User: What chemical problem does this site pose for a binder?

Model: The target, an IPExxxVDY family protein from a Flavobacteriales bacterium, presents aromatic side chains mixed with many acidic ones. A binder has to cover the greasy parts without stranding the charged groups away from water or a partner. Every structure and outcome here is a computed prediction, with no experiment behind it.

User: The target sequence is: MSKLVLELEYDFDFFLLGVSSHVANYRLAWGMNQQFELDLERVDDIDLSFGPQKKGKFSLYRFDDEESYTTFHLIANRCNFGYFIPELKQIDYFIQYWGPMSNKEMDNFKNELRKIPSVLTAIAINPKELKSRNNLLF

The starting design, a helical minibinder of 85 residues, is: SEEEIEALVAELQALYREMSAYSLYELYRRLKKELAALPDDGSAPEEKIRSLRAQIRAIKEILEEPARRGGTILERIRRRRRRRQ

Co-folded model of the target and the binder:
């Protein structure tokens, strides 16, 4: 019991934002790169099984900043077979951030993200509260 | 002793600094999971526990360096946005 809870706490030392946007993944990644001077690049998709011969593929963009030991991921929430996080169907993309961060820094980042024209909403999500949270540990 | 632990941590850090940021986060998660999976009844080898703790400490110190120096990427982004106004 407590061993499993401790494992989950350590596994989720990242920050998570949910983004609603009508544009395709590459347009949102490009918008983020322009807004924040990042270099998000398409990497291998995240694979999830939805049954026999139903491999869902969720697009993933990554930027590693070696100076700050920070990683950004842009993760699509939809594929042909379903959702990456099914309990949050209203979210089109997740931004996963591995790195040092204060609450003030995250609030500022979220506010700047909302200034990107293609971003309709952006909300902070506690990944530990998600039923499907283990999908975020790919 | 503390000096021995610090020397081991420094040696490990020389290797870890060659890894990408995301690889370090992945390794950090795996090591914490491995430590948490060890039996809590006292049967786990003391040397393995010591080794895992040193590795975890070595990675954590690297990952926290930017914040201790006031140089997070988010802070740099915020300062660049202000200068363009």
């Amino acid at each position: 019991m407590s061993k499993l809870v401790l494992e989950l706490e350590y596994d989720f030392d990242f920050f998570l934002l949910g983004v609603s946007s009508h544009v395709a993944n590459y347009r949102l990644a490009w918008g983020m790169n322009q807004q924040f001077e990042l270099d998000l690049e398409r990497v291998d998709d995240i694979d999830l099984s939805f049954g026999p011969q139903k491999k869902g593929k969720f697009s993933l963009y990554r930027f590693d900043d070696e100076e700050s030991y920070t990683t950004f991921h842009l993760i699509a929430n939809r594929c042909n077979f379903g959702y990456f996080i099914p309990e949050l169907k209203q979210i089109d993309y997740f931004i996963q951030y591995w790195g040092p961060m204060s609450n003030k820094e995250m609030d500022n980042f979220k506010n700047e993200l909302r200034k990107i024209p293609s971003v309709l909403t952006a909300i902070a999500i506690n990944p530990k509260e998600l039923k499907s949270r283990n999908n975020l540990l790919f | 002793s503390e000096e021995e632990i610090e020397a081991l941590v420094a040696e490990l850090q020389a290797l870890y600094r060659e890894m990408s940021a995301y690889s370090l986060y992945e390794l950090y998660r795996r090591l914490k999971k491995e430590l948490a999976a060890l039996p809590d009844d006292g049967s786990a080898p003391e040397e393995k526990i010591r080794s895992l703790r040193a590795q975890i400490r070595a990675i954590k110190e690297i990952l926290e360096e930017p914040a201790r120096r006031g140089g997070t990427i988010l802070e740099r982004i915020r300062r660049r946005r202000r200068r363009r106004q």

What happens with I73->V, in the binder's helix 4?

Model: The variant scores below the starting design. I73 nestles against the target's D65, T70, F72 and Y97. V73 leaves them all, instead touching M101 and making a backbone hydrogen bond to E105. Valine is probably too short to fill the original spot, and the starting design remains the current lead.

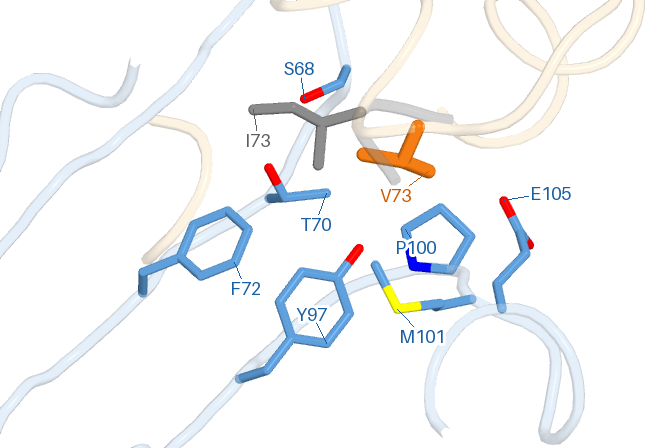
I73->V near the target's T70, F72, Y97, M101 and E105, with the old side chain gray, the new one orange and target residues blue. Here and below, any dashes link polar atoms that lie close in one sampled model; the description keeps to bonds found in a majority of the models.

User: And A21->V in helix 2, together with L74->F in helix 4?

Model: Predicted affinity rises, and this becomes the current lead. The binder shifts, and position 21 trades the target's D64 and E66 for T70, T71 and W98, keeping Y69. F74 meets the same target residues as the leucine: Y97, M101, E105 and F109. A ring may fill that largely hydrophobic patch more fully, but neither mutation can be credited separately.

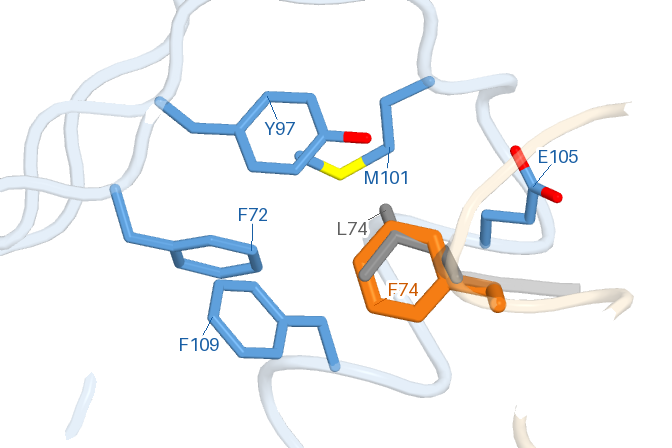
L74->F among the target's F72, Y97, M101, E105 and F109.

User: What about Y28->T in helix 2 with L63->N in helix 3?

Model: The variant scores about level with the current lead, which stays. Y28 rests against the target's E9 and Y10, and L63 grazes Y10. Neither replacement keeps a steady contact, which suggests that these interactions contribute little in this pose.

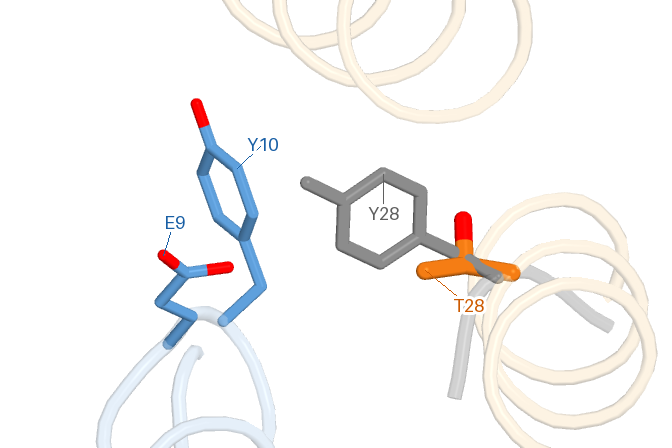
Y28->T beside the target's E9 and Y10.

User: How does Y22->W fare, in helix 2?

Model: It is expected to be a stronger binder and takes over as the current lead. Both rings lie against the target's R62, T71, H73 and W98. Tryptophan gives up the tyrosine's contact and hydrogen bond with F138, but the pose adjusts so that binder residues 21 and 22 both make backbone hydrogen bonds to the target's D64. The broader ring plausibly covers this strand surface better.

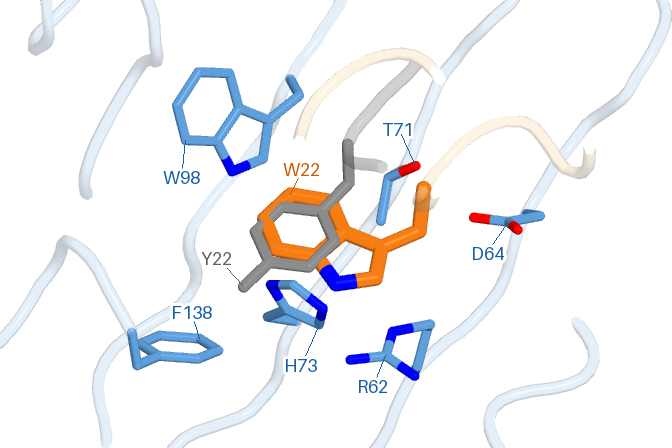
Y22->W with the target's R62, D64, T71, H73, W98 and F138.

User: And I56->V, in helix 3?

Model: Predicted affinity is essentially unchanged, so the current lead stands. Neither side chain has a steady contact with the target, and losing a methyl group there appears harmless.

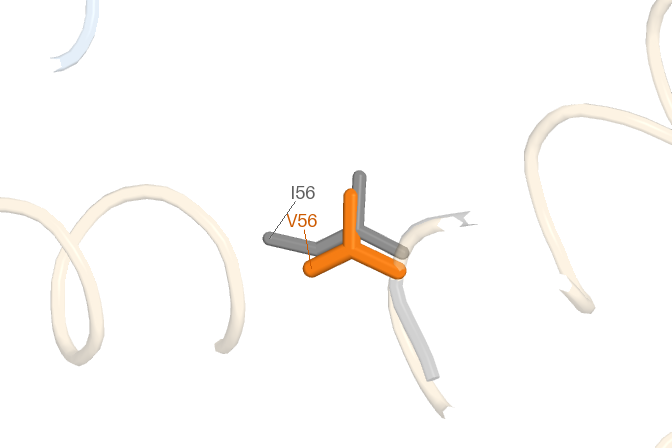
I56->V, with no target residue near enough to be drawn.

User: What do I62->M and A67->W do, both in helix 3?

Model: By the model, the variant is less likely to bind, and it is dropped. I62 leans on the target's Y69, whereas M62 has no steady partner. W67 reaches G99 and P100, where alanine only brushes P100. The binder moves, and its V21 loses D64 and E66. Either the lost Y69 contact or the added bulk could be responsible.

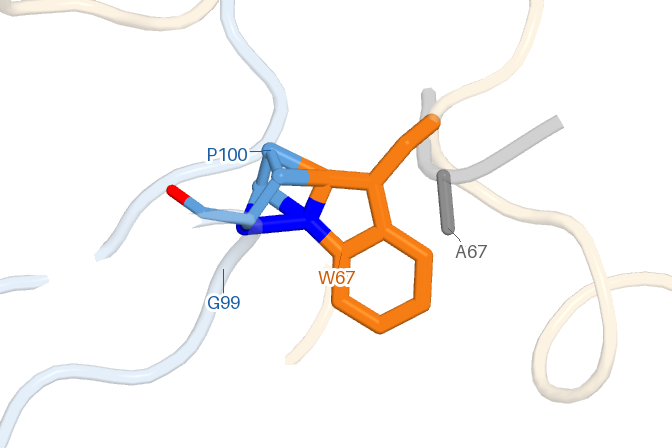
A67->W near the target's G99 and P100, with the old binder superposed on the new pose.

User: Suppose V21->A, W22->Y and F74->L restore the starting residues, with S23->D added in helix 2?

Model: That scores far below the current lead. In a shifted pose, A21 loses the target's D64 and E66, Y22 swaps D64 for F138, and L74 keeps M101 and F109 but loses Y97 and E105. D23 forms a salt bridge with the target's R62, where serine had no steady contact. The smaller side chains probably fit less well, though the aspartate may also share the blame.

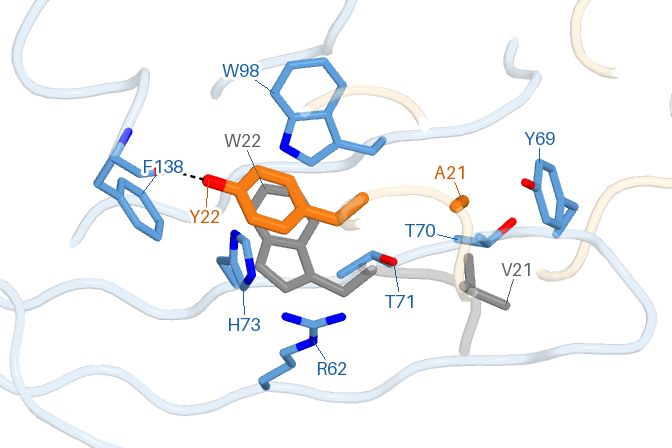
W22->Y and V21->A by the target's R62, Y69, T70, T71, H73 and W98.

User: What about I62->W with R81->H, in helices 3 and 4?

Model: Predicted affinity falls sharply. W62 only skims the target's Y69, and the binder's L24 and L63 lose that ring too, so tryptophan may be too bulky for the cluster. R81 hydrogen-bonds to the target's Q35 backbone and pairs with E112, while the shorter, mostly neutral histidine merely brushes E37. Both changes could hurt.

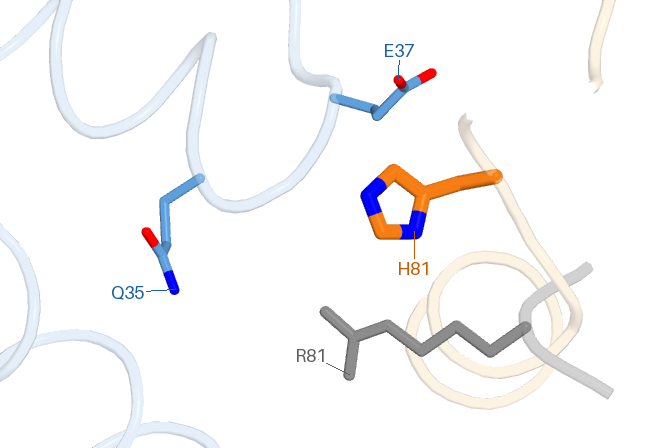
R81->H near the target's Q35 and E37, with the old binder superposed on the new pose.

User: And R17->W in helix 1 with Y25->L in helix 2?

Model: A much weaker binder is expected. R17 hardly touches the target's Y69, and W17 has no steady contact. Y25 hydrogen-bonds to the Y69 backbone and rests on W98. Leucine keeps W98 and adds Y10 but loses the bond, and the pose moves. The missing hydroxyl is a plausible cause, though it is not tested alone.

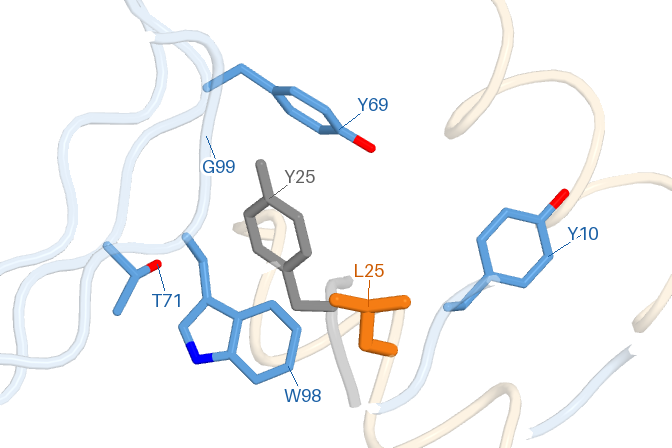
Y25->L among the target's Y10, Y69, T71, W98 and G99.

User: What comes of S20->A in a loop, I56->V again, and I73->H and I77->L in helix 4?

Model: This variant scores above the current lead and replaces it. A20, like serine, just grazes the target's D64, and V56 stays out of contact. H73 keeps the isoleucine's contact with F72, adds L38, and hydrogen-bonds to D65 and the F36 backbone. L77 holds F36 and adds E37, although the binder's R76 and R81 lose their salt bridges to D65 and E112. Histidine seems suited to a spot that is both greasy and polar, but the gain belongs to the whole set.

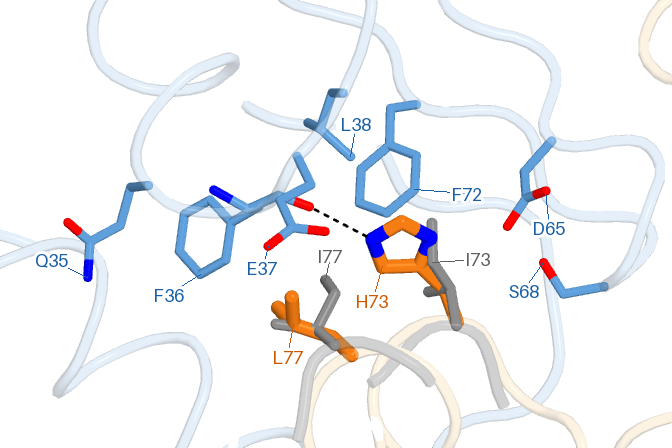
I73->H and I77->L by the target's F36, E37, L38, D65 and F72.

User: How about R17->E, with E75->D, R81->K and R84->K in helix 4?

Model: The model makes this one far less likely to bind. E17 loses a faint contact with the target's Y69, and D75 remains near the like-charged E105. K81 keeps the bond to the Q35 backbone and gains a salt bridge to E112, while K84 still pairs with E37. The binder's V21 and Y25 lose hydrogen bonds to D64 and W98, but the contacts at the mutated positions do not explain so large a drop.

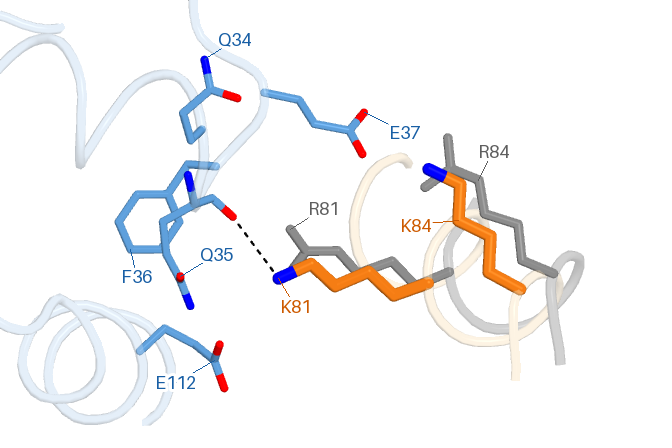
R81->K and R84->K near the target's Q35, E37 and E112.

User: And L24->F, E26->G, R29->M and A36->G, all in helix 2?

Model: Predicted affinity drops steeply. F24 still touches the target's Y69, but M29 loses the arginine's contact with W98 and only brushes Y10. Position 26 has no steady contact either way, and G36 loses light contacts with K3 and E7. The binder shifts, taking its V21 off D64 and E66. Glycines may loosen the helix, though no single cause stands out.

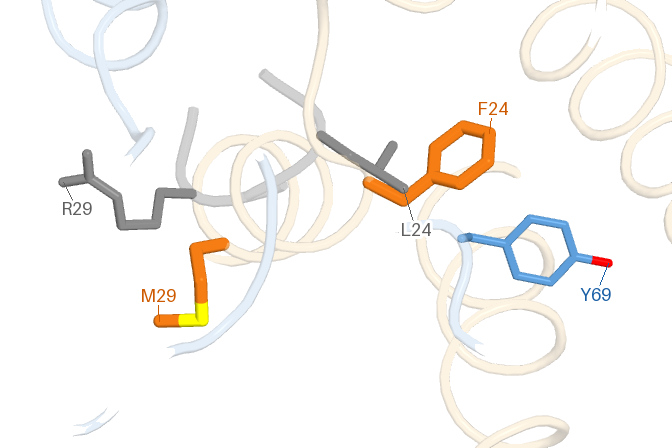
R29->M and L24->F with the target's Y69, the old binder superposed on the new pose.

User: What if V21->A, W22->Y, H73->I and L77->I bring back those starting residues?

Model: The result scores far below the current lead. The model cannot place the binder reliably, so there are no new contacts to read. The mutations alter both the helix 2 residues by the target's D64 and W98 and the helix 4 residues by F36. Isoleucine cannot make the histidine's side-chain hydrogen bonds, but that is only one possible contribution.

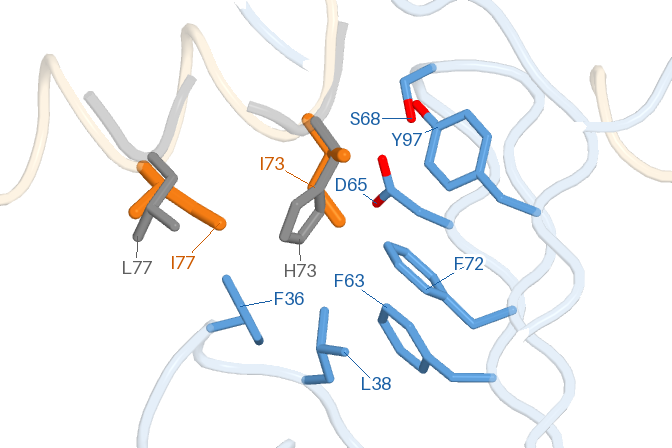
H73->I and L77->I near the target's F36, L38, D65 and F72.

User: What about L24->T, E26->F, A67->G and R81->S?

Model: This is expected to be a far weaker binder, with no trustworthy pose. In the current lead, L24 touches the target's Y69, A67 touches P100, R81 bonds to the Q35 backbone, and E26 has no steady partner. Shortening the contacting side chains presumably removes support at several places at once.

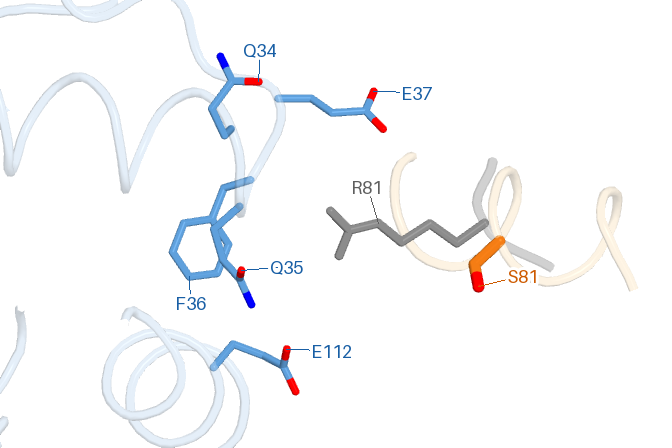
R81->S by the target's Q35, E37 and E112.

User: And R17->E and E26->I, with T72->V in a loop and F74->H?

Model: Binding becomes much less likely, by the model, and the placement is uncertain. R17 and E26 have little or no target contact to lose. T72 rests on the target's P100 and hydrogen-bonds to E105, a bond that valine's side chain cannot make. F74 sits among F36, F72, Y97, M101, E105 and F109, a mostly oily setting that probably suits histidine poorly. These effects cannot be separated.

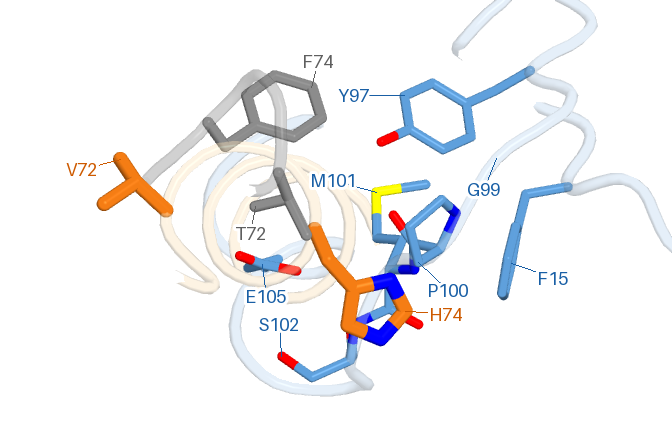
F74->H and T72->V near the target's Y97, P100, M101 and E105, with the variant superposed on the earlier design's pose.

User: What does I62->D do alone?

Model: It sends predicted affinity far down, leaving no dependable pose. Aspartate puts a charge where isoleucine covers the target's Y69, likely an expensive place to shed water. The variants with methionine or tryptophan here also weaken that contact, so shape may matter as well.

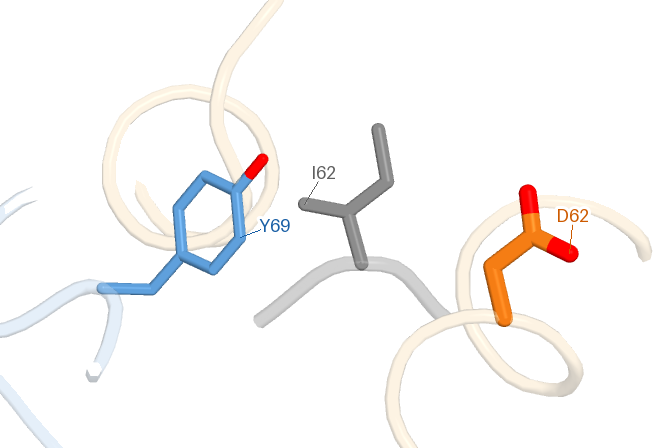
I62->D beside the target's Y69, with the variant superposed on the earlier design's pose.

User: And L24->D alone?

Model: The variant scores far below the current lead, and the model finds no convincing arrangement. L24 lies against the same target ring, Y69, and a short, charged side chain presumably cannot replace its hydrophobic cover.

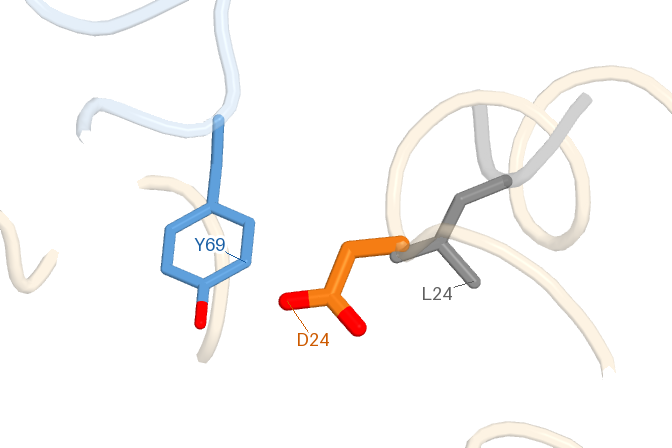
L24->D beside the target's Y69.

User: How does L24->V compare?

Model: The prediction is for a much weaker binder. Valine replaces leucine's packing against the target's Y69 with a hydrogen bond between their backbones. The pose shifts: the binder's Y25 moves onto R62, T71 and H73, and its V21 loses D64 and T70. Being hydrophobic is apparently not enough, and leucine's reach or greater helix preference may matter.

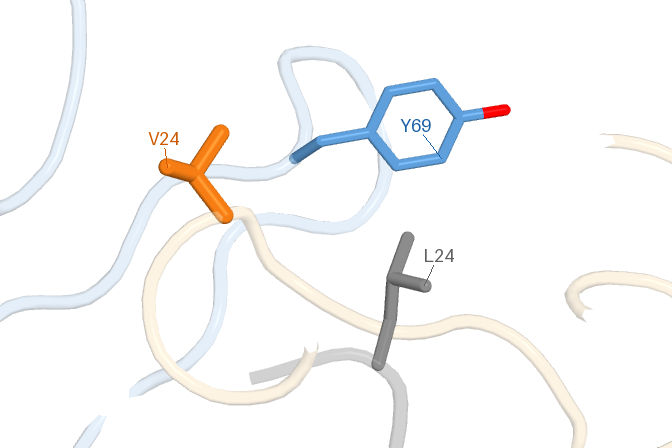
L24->V beside the target's Y69, with the old binder superposed on the new pose.

User: Which design comes out best overall?

Model: It is the one carrying S20->A, A21->V, Y22->W, I56->V, I73->H, L74->F and I77->L. It scores far above the starting design, and its interface is predicted with confidence.

Its sequence is: SEEEIEALVAELQALYREMAVWSLYELYRRLKKELAALPDDGSAPEEKIRSLRAQVRAIKEILEEPARRGGTHFERLRRRRRRRQ

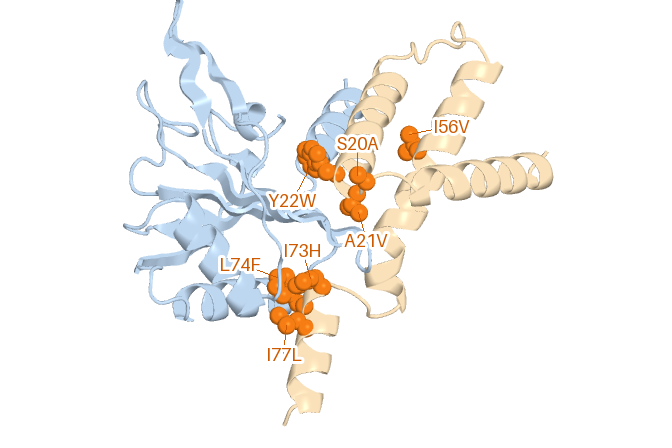
The final complex, with the target pale blue, the binder pale orange and the side chains that differ from the start as orange spheres.

User: So what does this target want from a binder?

Model: The predictions favor a close hydrophobic fit around the target's Y69, supplied by the binder's V21, L24, I62, L63 and P66. Single mutations support leucine at 24 and isoleucine at 62. They also favor tryptophan over tyrosine at 22, against the target's R62, T71, H73 and W98. The binder's Y25 adds hydrogen bonds to the backbone of Y69 and W98.

In helix 4, the predictions favor phenylalanine at 74 for the patch around the target's Y97, M101 and F109, a hydrogen-bonding histidine at 73 between F36 and D65, and leucine at 77 against F36, although all these arrive with other mutations. At the rim, the binder's K32, R76, R80 and R84 offer positive charge to the target's D13, E67 and E37.

The clearest things to avoid are aspartate at 24 or 62, and valine at 24 or 73. Evidence from combined mutations also argues against bulk at 62, losing the tyrosine at 25, a polar ring at 74 and glycines within helices. An extra salt bridge does not by itself ensure higher predicted affinity.